# A minibinder interface on an Azospirillaceae sterol carrier protein

The starting design is an 82-residue minibinder that rests helices 1 and 3 against helices of its target, a sterol carrier protein from Azospirillaceae, and runs its C-terminal loop along a target strand. All structures and outcomes described here are computed predictions, and real binding may differ.

Target sequence: MTLDQIEAKMRKRLSQFRAFNGAAKFDFGKDGLLRLDASKSPATLHREDGEAVCTIRMTLDNFDRMLDGELNPTLAFATGKLKVQGSMGSALKLAALLEE

Starting design: MTMEEKVVEALSKLPFELAAYPESERKAKYPAIKARLDAAFEEQVKRFGPKNYPKIKRIYDRFARMLKGLLPGVKDNNFNDQ

A model of the two together, with the target as the first chain:
Amino acid sequence: MTLDQIEAKMRKRLSQFRAFNGAAKFDFGKDGLLRLDASKSPATLHREDGEAVCTIRMTLDNFDRMLDGELNPTLAFATGKLKVQGSMGSALKLAALLEE
Amino acid sequence: MTMEEKVVEALSKLPFELAAYPESERKAKYPAIKARLDAAFEEQVKRFGPKNYPKIKRIYDRFARMLKGLLPGVKDNNFNDQ
């Protein structure tokens, strides 16, 4: 999986995150980052760093499996595949919106 | 489903139940939900046997950490856990 492929998959799902009402970052380490901003409509996704209420760290491959429904977000957190910095409540909100 | 997946399924709703309360109410609701997590942990150890205790305990500890991170003024940061 590449960052380009993951970004494209996320763009297809941006409407799911309108209720998030804030900004979140997805940190893929050396593979880069994506910043979701759902503080305004429509939600946007870009590669520039910025402020966020939470940052989710995981590999591109694990994130891809999560988007495809092959890795449950709560299982990913419980097993250390998904790590959170910042607001845990916001991270759980993202997980719930992803599963819609 | 694997044993780990079944344990996660059994415990995973409890963080969402606490998160559904307004942040100002979570401290008051936390003890009851934590007690339910503790009881569910003991049930999973019984279900899968004591040889699985270390694995089940690791999953439980992460959910306990998640619950605590939902309390006002607590920031959970496992970002640098290697």

On binder helix 1, E5 and V8 meet target L75, while F16 reaches target L92. Helix 3 sets R62, F63, M66 and L70 on a largely nonpolar surface that includes target T74, F77, A78, M88 and L92. In the binder loop, K75 and D76 touch target G86 and M88, N78 pairs with the backbone of target V84, and F79 lies across the target's strands.

## Helices 1 and 3

The first variant, F63→W, enlarges a binder ring that rests on target T74 and A78. It is predicted to engage the target less strongly than the starting design. No reliable bound arrangement emerges, which suggests that the site has little room for an indole.

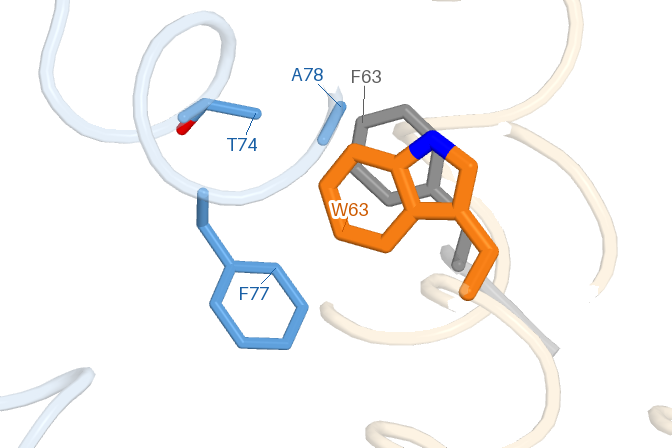
F63→W beside target T74, F77 and A78, with the old side chain in gray, the new one in orange and target residues in blue. Each close-up shows one of several predicted models, with close polar atoms joined by dashes; the text goes by what most predictions agree on, which may be fewer bonds.

Binder M66, one turn along helix 3, lies among target F77, M88 and L92. In the M66→W variant, the modelled hold on the target is weaker. The binder cannot be placed with confidence, perhaps because a bulky, rigid ring cannot adapt to this patch as methionine does.

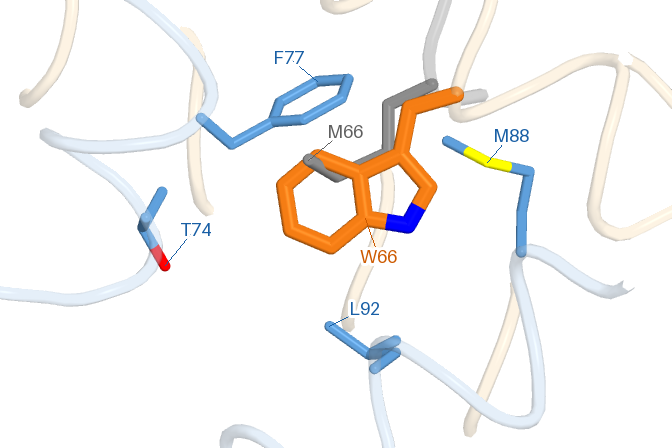
M66→W with target T74, F77, M88 and L92.

Binder P54, earlier in helix 3, makes no lasting contact with the target. The calculations indicate that P54→D is roughly neutral toward complex formation. Aspartate also stays clear of the interface, which probably explains the tolerance.

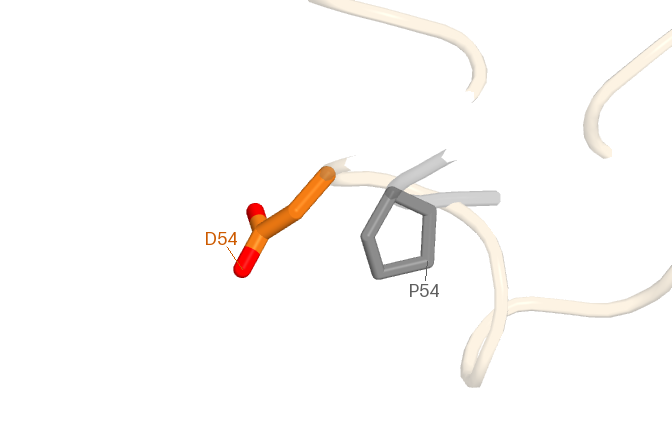
P54→D, with no target residue near enough to draw.

On helix 1, binder F16 leans against target L92. With F16→D, the binder is expected to end up binding about as well as before. Position 16 loses its contact and binder L70 leaves target M88, while binder N77 meets target Q85. The ring appears dispensable.

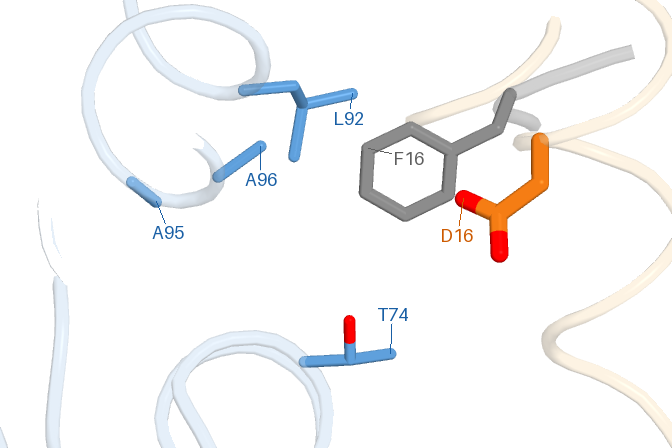
F16→D with target T74, L92, A95 and A96.

Binder R62, on helix 3, lies along target F77, A78 and T79 and hydrogen-bonds to the A78 backbone. After R62→W, the binder is predicted to bind more loosely. No well-defined complex results, possibly because a rigid ring cannot reproduce arginine's reach to that backbone.

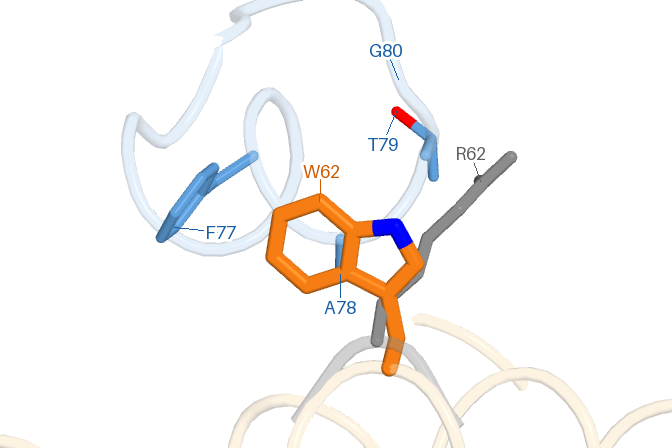
R62→W with target F77, A78, T79 and G80.

R62→I replaces the same arginine, and its bond to target A78, with a short, branched hydrocarbon. In the model, this variant engages the target less strongly than the working design, which is still the starting sequence. Its placement is uncertain, and the loss of a hydrogen-bond donor may be responsible.

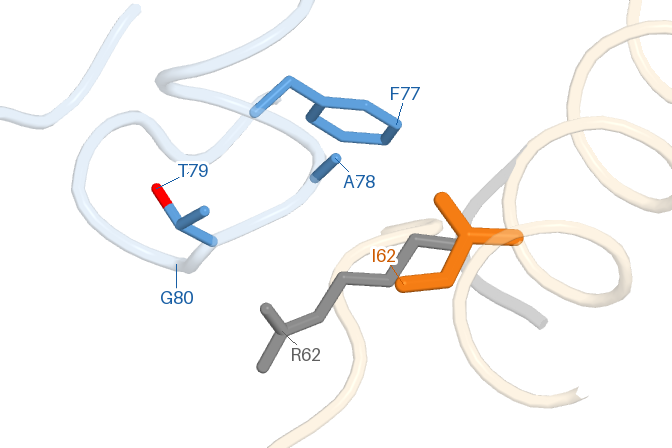
R62→I with target F77, A78, T79 and G80.

Methionine resembles the flexible stem that binder R62 lays along target F77 to T79. In the R62→M variant, the computed hold is weaker, again without a dependable bound arrangement. Together, the three replacements suggest that this site needs arginine's charged, hydrogen-bonding tip.

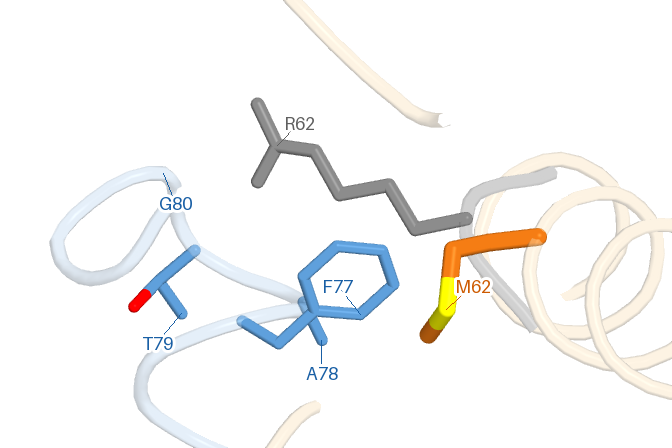
R62→M with target F77, A78, T79 and G80.

Near the start of helix 1, binder E5 touches target L75. By calculation, E5→Y has little effect on complex formation. Tyrosine touches the same leucine, so the ring seems to add nothing useful, and the starting sequence remains the working design.

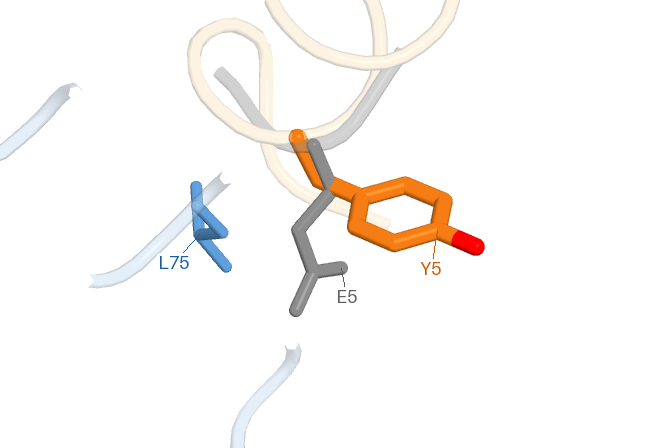
E5→Y beside target L75.

## The nonpolar surface from target T74 to L92

Binder D76 places a carboxylate in the loop against target M88. With D76→V, the binder ends up with far better predicted binding, and the mutation enters the working design. Valine contacts target V84 and M88, its backbone hydrogen-bonds to that of target G86, and binder N77 meets target Q85. A nonpolar side chain probably suits these neighbors better than a charge, and β-branching may favor the extended shape needed for backbone pairing.

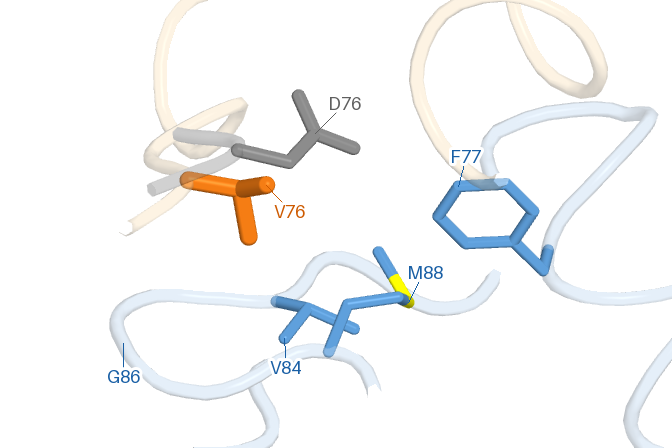
D76→V with target F77, V84, G86 and M88.

F16→V shrinks the helix 1 residue that touches target L92. After this mutation, the binder is expected to bind much as before. Valine makes no persistent contact, again suggesting that the ring contributes little.

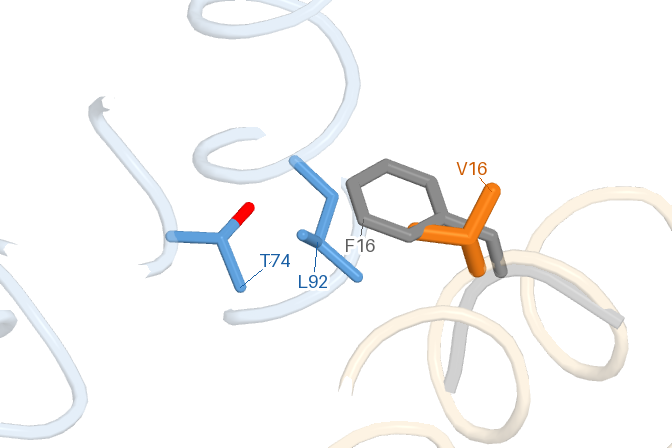
F16→V with target T74 and L92.

M66→V shortens the binder side chain that spans target F77, M88 and L92. This variant is predicted to engage the target less strongly than the working design. Valine keeps the first two contacts but misses L92, although binder R62 gains contact with target F77. Since tryptophan also does worse, the site seems to want length without bulk.

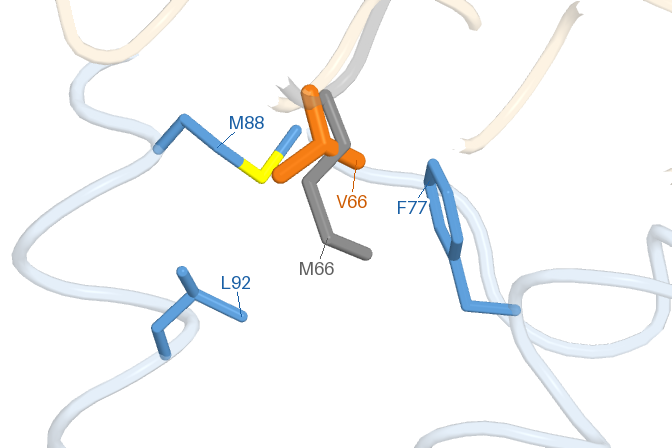
M66→V with target F77, M88 and L92.

Binder V8, on helix 1, sits against target T74 and L75. In the V8→L variant, the modelled hold is much weaker. Leucine retains only L75, binder E5 loses that residue, and binder R62 loses its packing and hydrogen bond with target T79, while binder F16 gains target T74. Changes this widespread suggest that the longer side chain shifts how both helices sit.

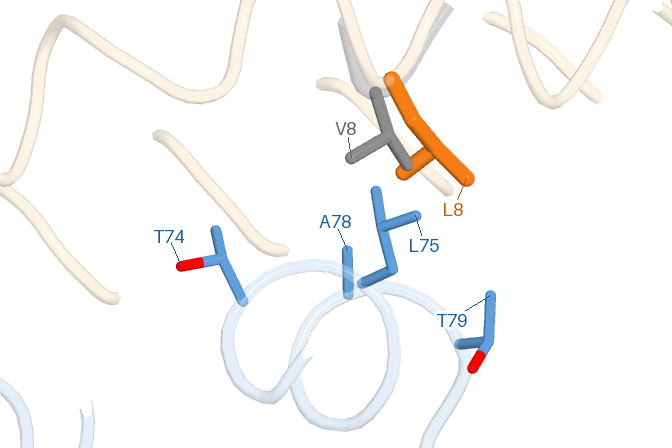
V8→L with target T74, L75, A78 and T79.

Further along helix 1, binder A19 only grazes target L92. The calculations indicate that A19→F favors complex formation, and it is carried forward. The ring covers target G89 and L92, plausibly filling space left open by the glycine. Binder V8, F16 and R62 gain contacts with target A78, T74 and F77, respectively, although hydrogen bonds from binder R62 to target T79 and from binder N78 to target V84 are lost.

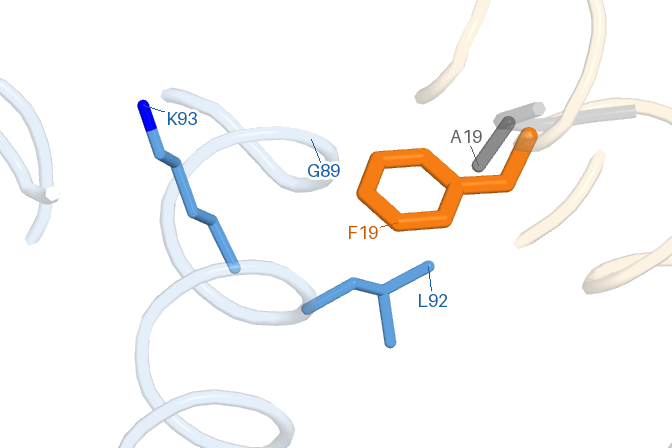
A19→F with target G89, L92 and K93.

## The C-terminal loop and the helical margins

Binder V76 now touches target V84, Q85 and M88 and pairs with the backbone of target G86. With V76→I, the binder ends up binding about as well in the model. Isoleucine keeps all but the Q85 contact, and binder N78 regains its bond to target V84. Either β-branched residue appears to fit, and valine stays.

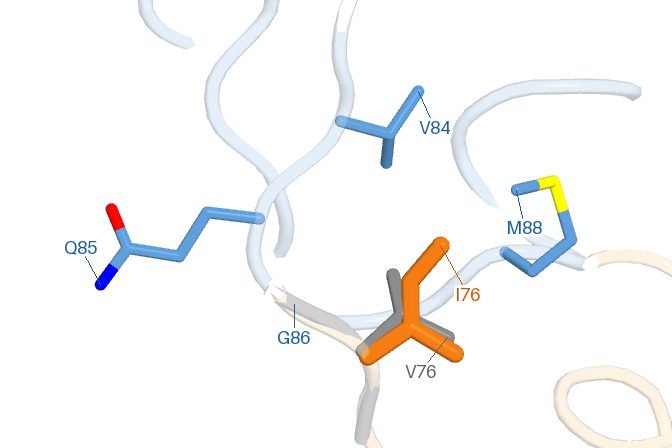
V76→I with target V84, Q85, G86 and M88.

Binder R65 lies on helix 3 without a stable target contact. After R65→L, the binder is predicted to bind more tightly, and leucine joins the working design. It makes no stable contact either; elsewhere, binder N78 recovers its bond to the backbone of target V84, and binder V76 leaves target Q85. The contacts do not clearly explain the gain.

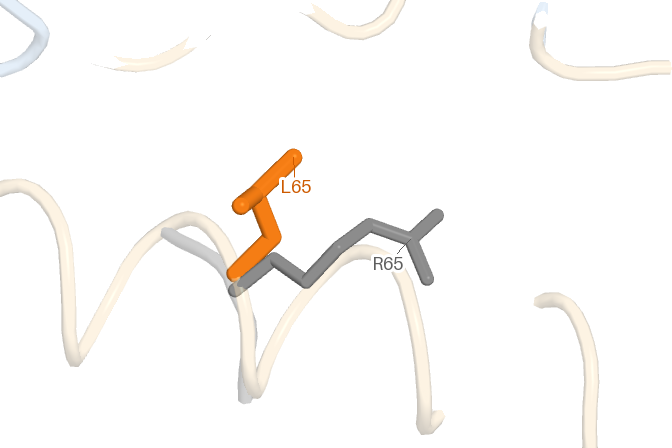
R65→L, with no target residue within drawing range.

In the loop, binder F79 lies across target T55, R57, K83, V84 and Q85. The F79→Y variant is computed to engage the target about as strongly as the working design. Tyrosine keeps every partner except T55, suggesting that the shared ring does the packing and the hydroxyl adds little.

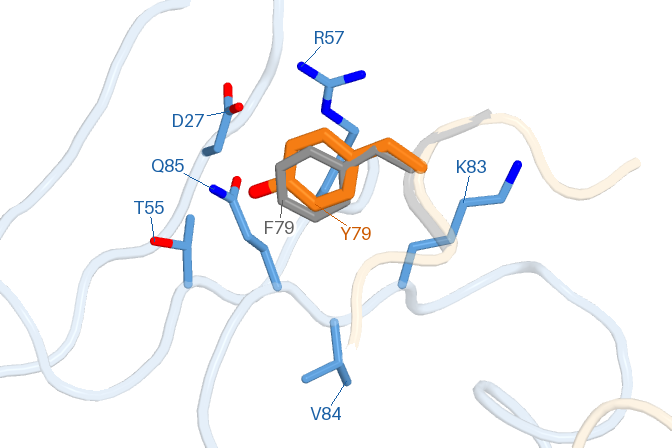
F79→Y with target D27, T55, R57, K83, V84 and Q85.

Binder N78 touches target K83 and bonds to the backbone of target V84 through both main chain and side chain. In the N78→D variant, the predicted hold is essentially unchanged. Aspartate keeps these interactions and packs against V84, which binder V76 leaves. Binder R62 moves its hydrogen bonding from target A78 to the backbones of target F77 and L82, and binder N77 trades packing for a hydrogen bond with target Q85. These exchanges may cancel out.

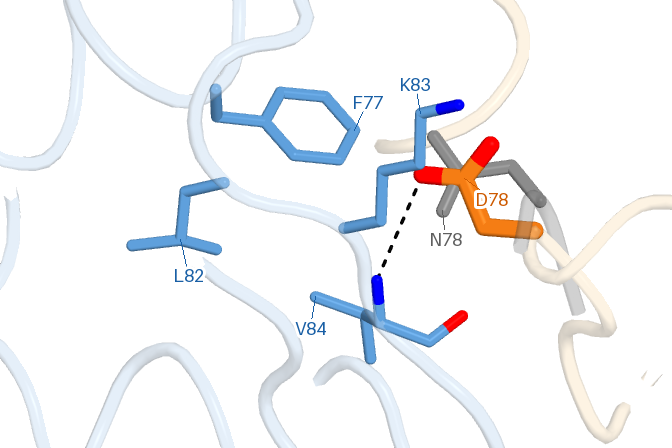
N78→D with target F77, L82, K83 and V84.

Back on helix 1, binder F16 now contacts target T74 and L92. The calculations find F16→Y about neutral toward complex formation. Tyrosine keeps both contacts and adds a hydrogen bond to T74, consistent with a position where side-chain identity matters little.

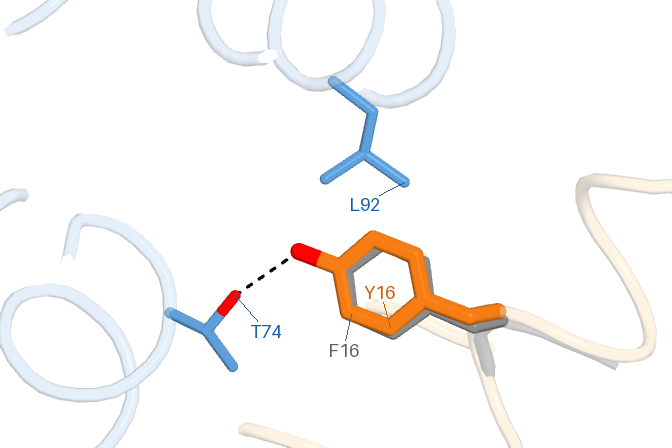
F16→Y with target T74 and L92.

V76→I returns, now alongside binder L65, at the loop position that touches target V84 and M88 and pairs with target G86. The binder ends up with about the same predicted binding as the working design. Isoleucine reproduces these interactions, its extra carbon apparently adding nothing, and valine is retained.

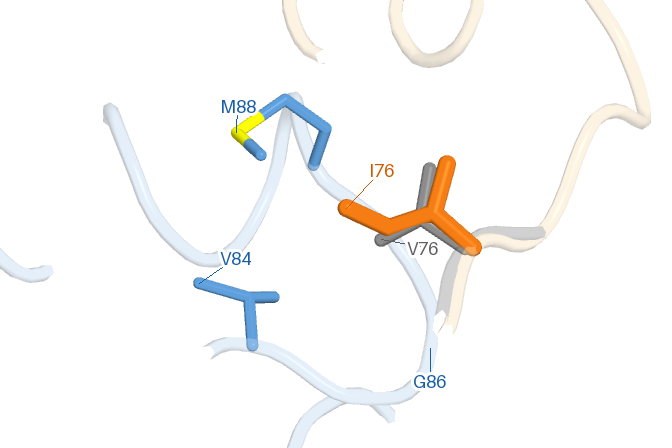
V76→I with target V84, G86 and M88.

## The assembled interface

The best design carries A19→F + R65→L + D76→V. It is predicted to bind far better than the starting design, and its interface is modelled with confidence.

Final design: MTMEEKVVEALSKLPFELFAYPESERKAKYPAIKARLDAAFEEQVKRFGPKNYPKIKRIYDRFALMLKGLLPGVKVNNFNDQ

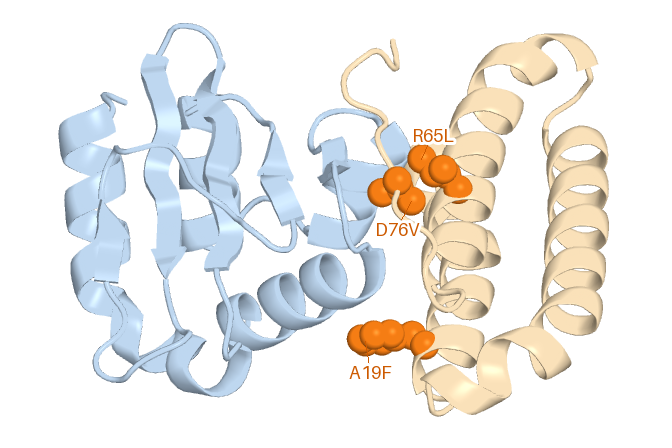
The final complex, with the target in pale blue, the binder in pale orange and the side chains that differ from the start as orange spheres.

## What the target wants from a binder

The predictions favor a nonpolar, β-branched residue at binder position 76, against target V84 and M88, within a loop that pairs with the target backbone. They also favor phenylalanine over alanine at 19, covering target G89 and L92, and leucine over arginine at 65, for reasons that remain unclear.

The binder's helical face does best with valine at 8, phenylalanine at 63, a long, flexible methionine at 66, and arginine at 62 to hydrogen-bond to the target backbone. Binder positions 5, 16 and 54 tolerate the replacements tried, 78 accepts asparagine or aspartate, and 79 accepts phenylalanine or tyrosine. The predictions argue against added bulk at 63, 66 and especially 8, a shortened side chain at 66, a nonpolar residue at 62 and an aspartate at 76.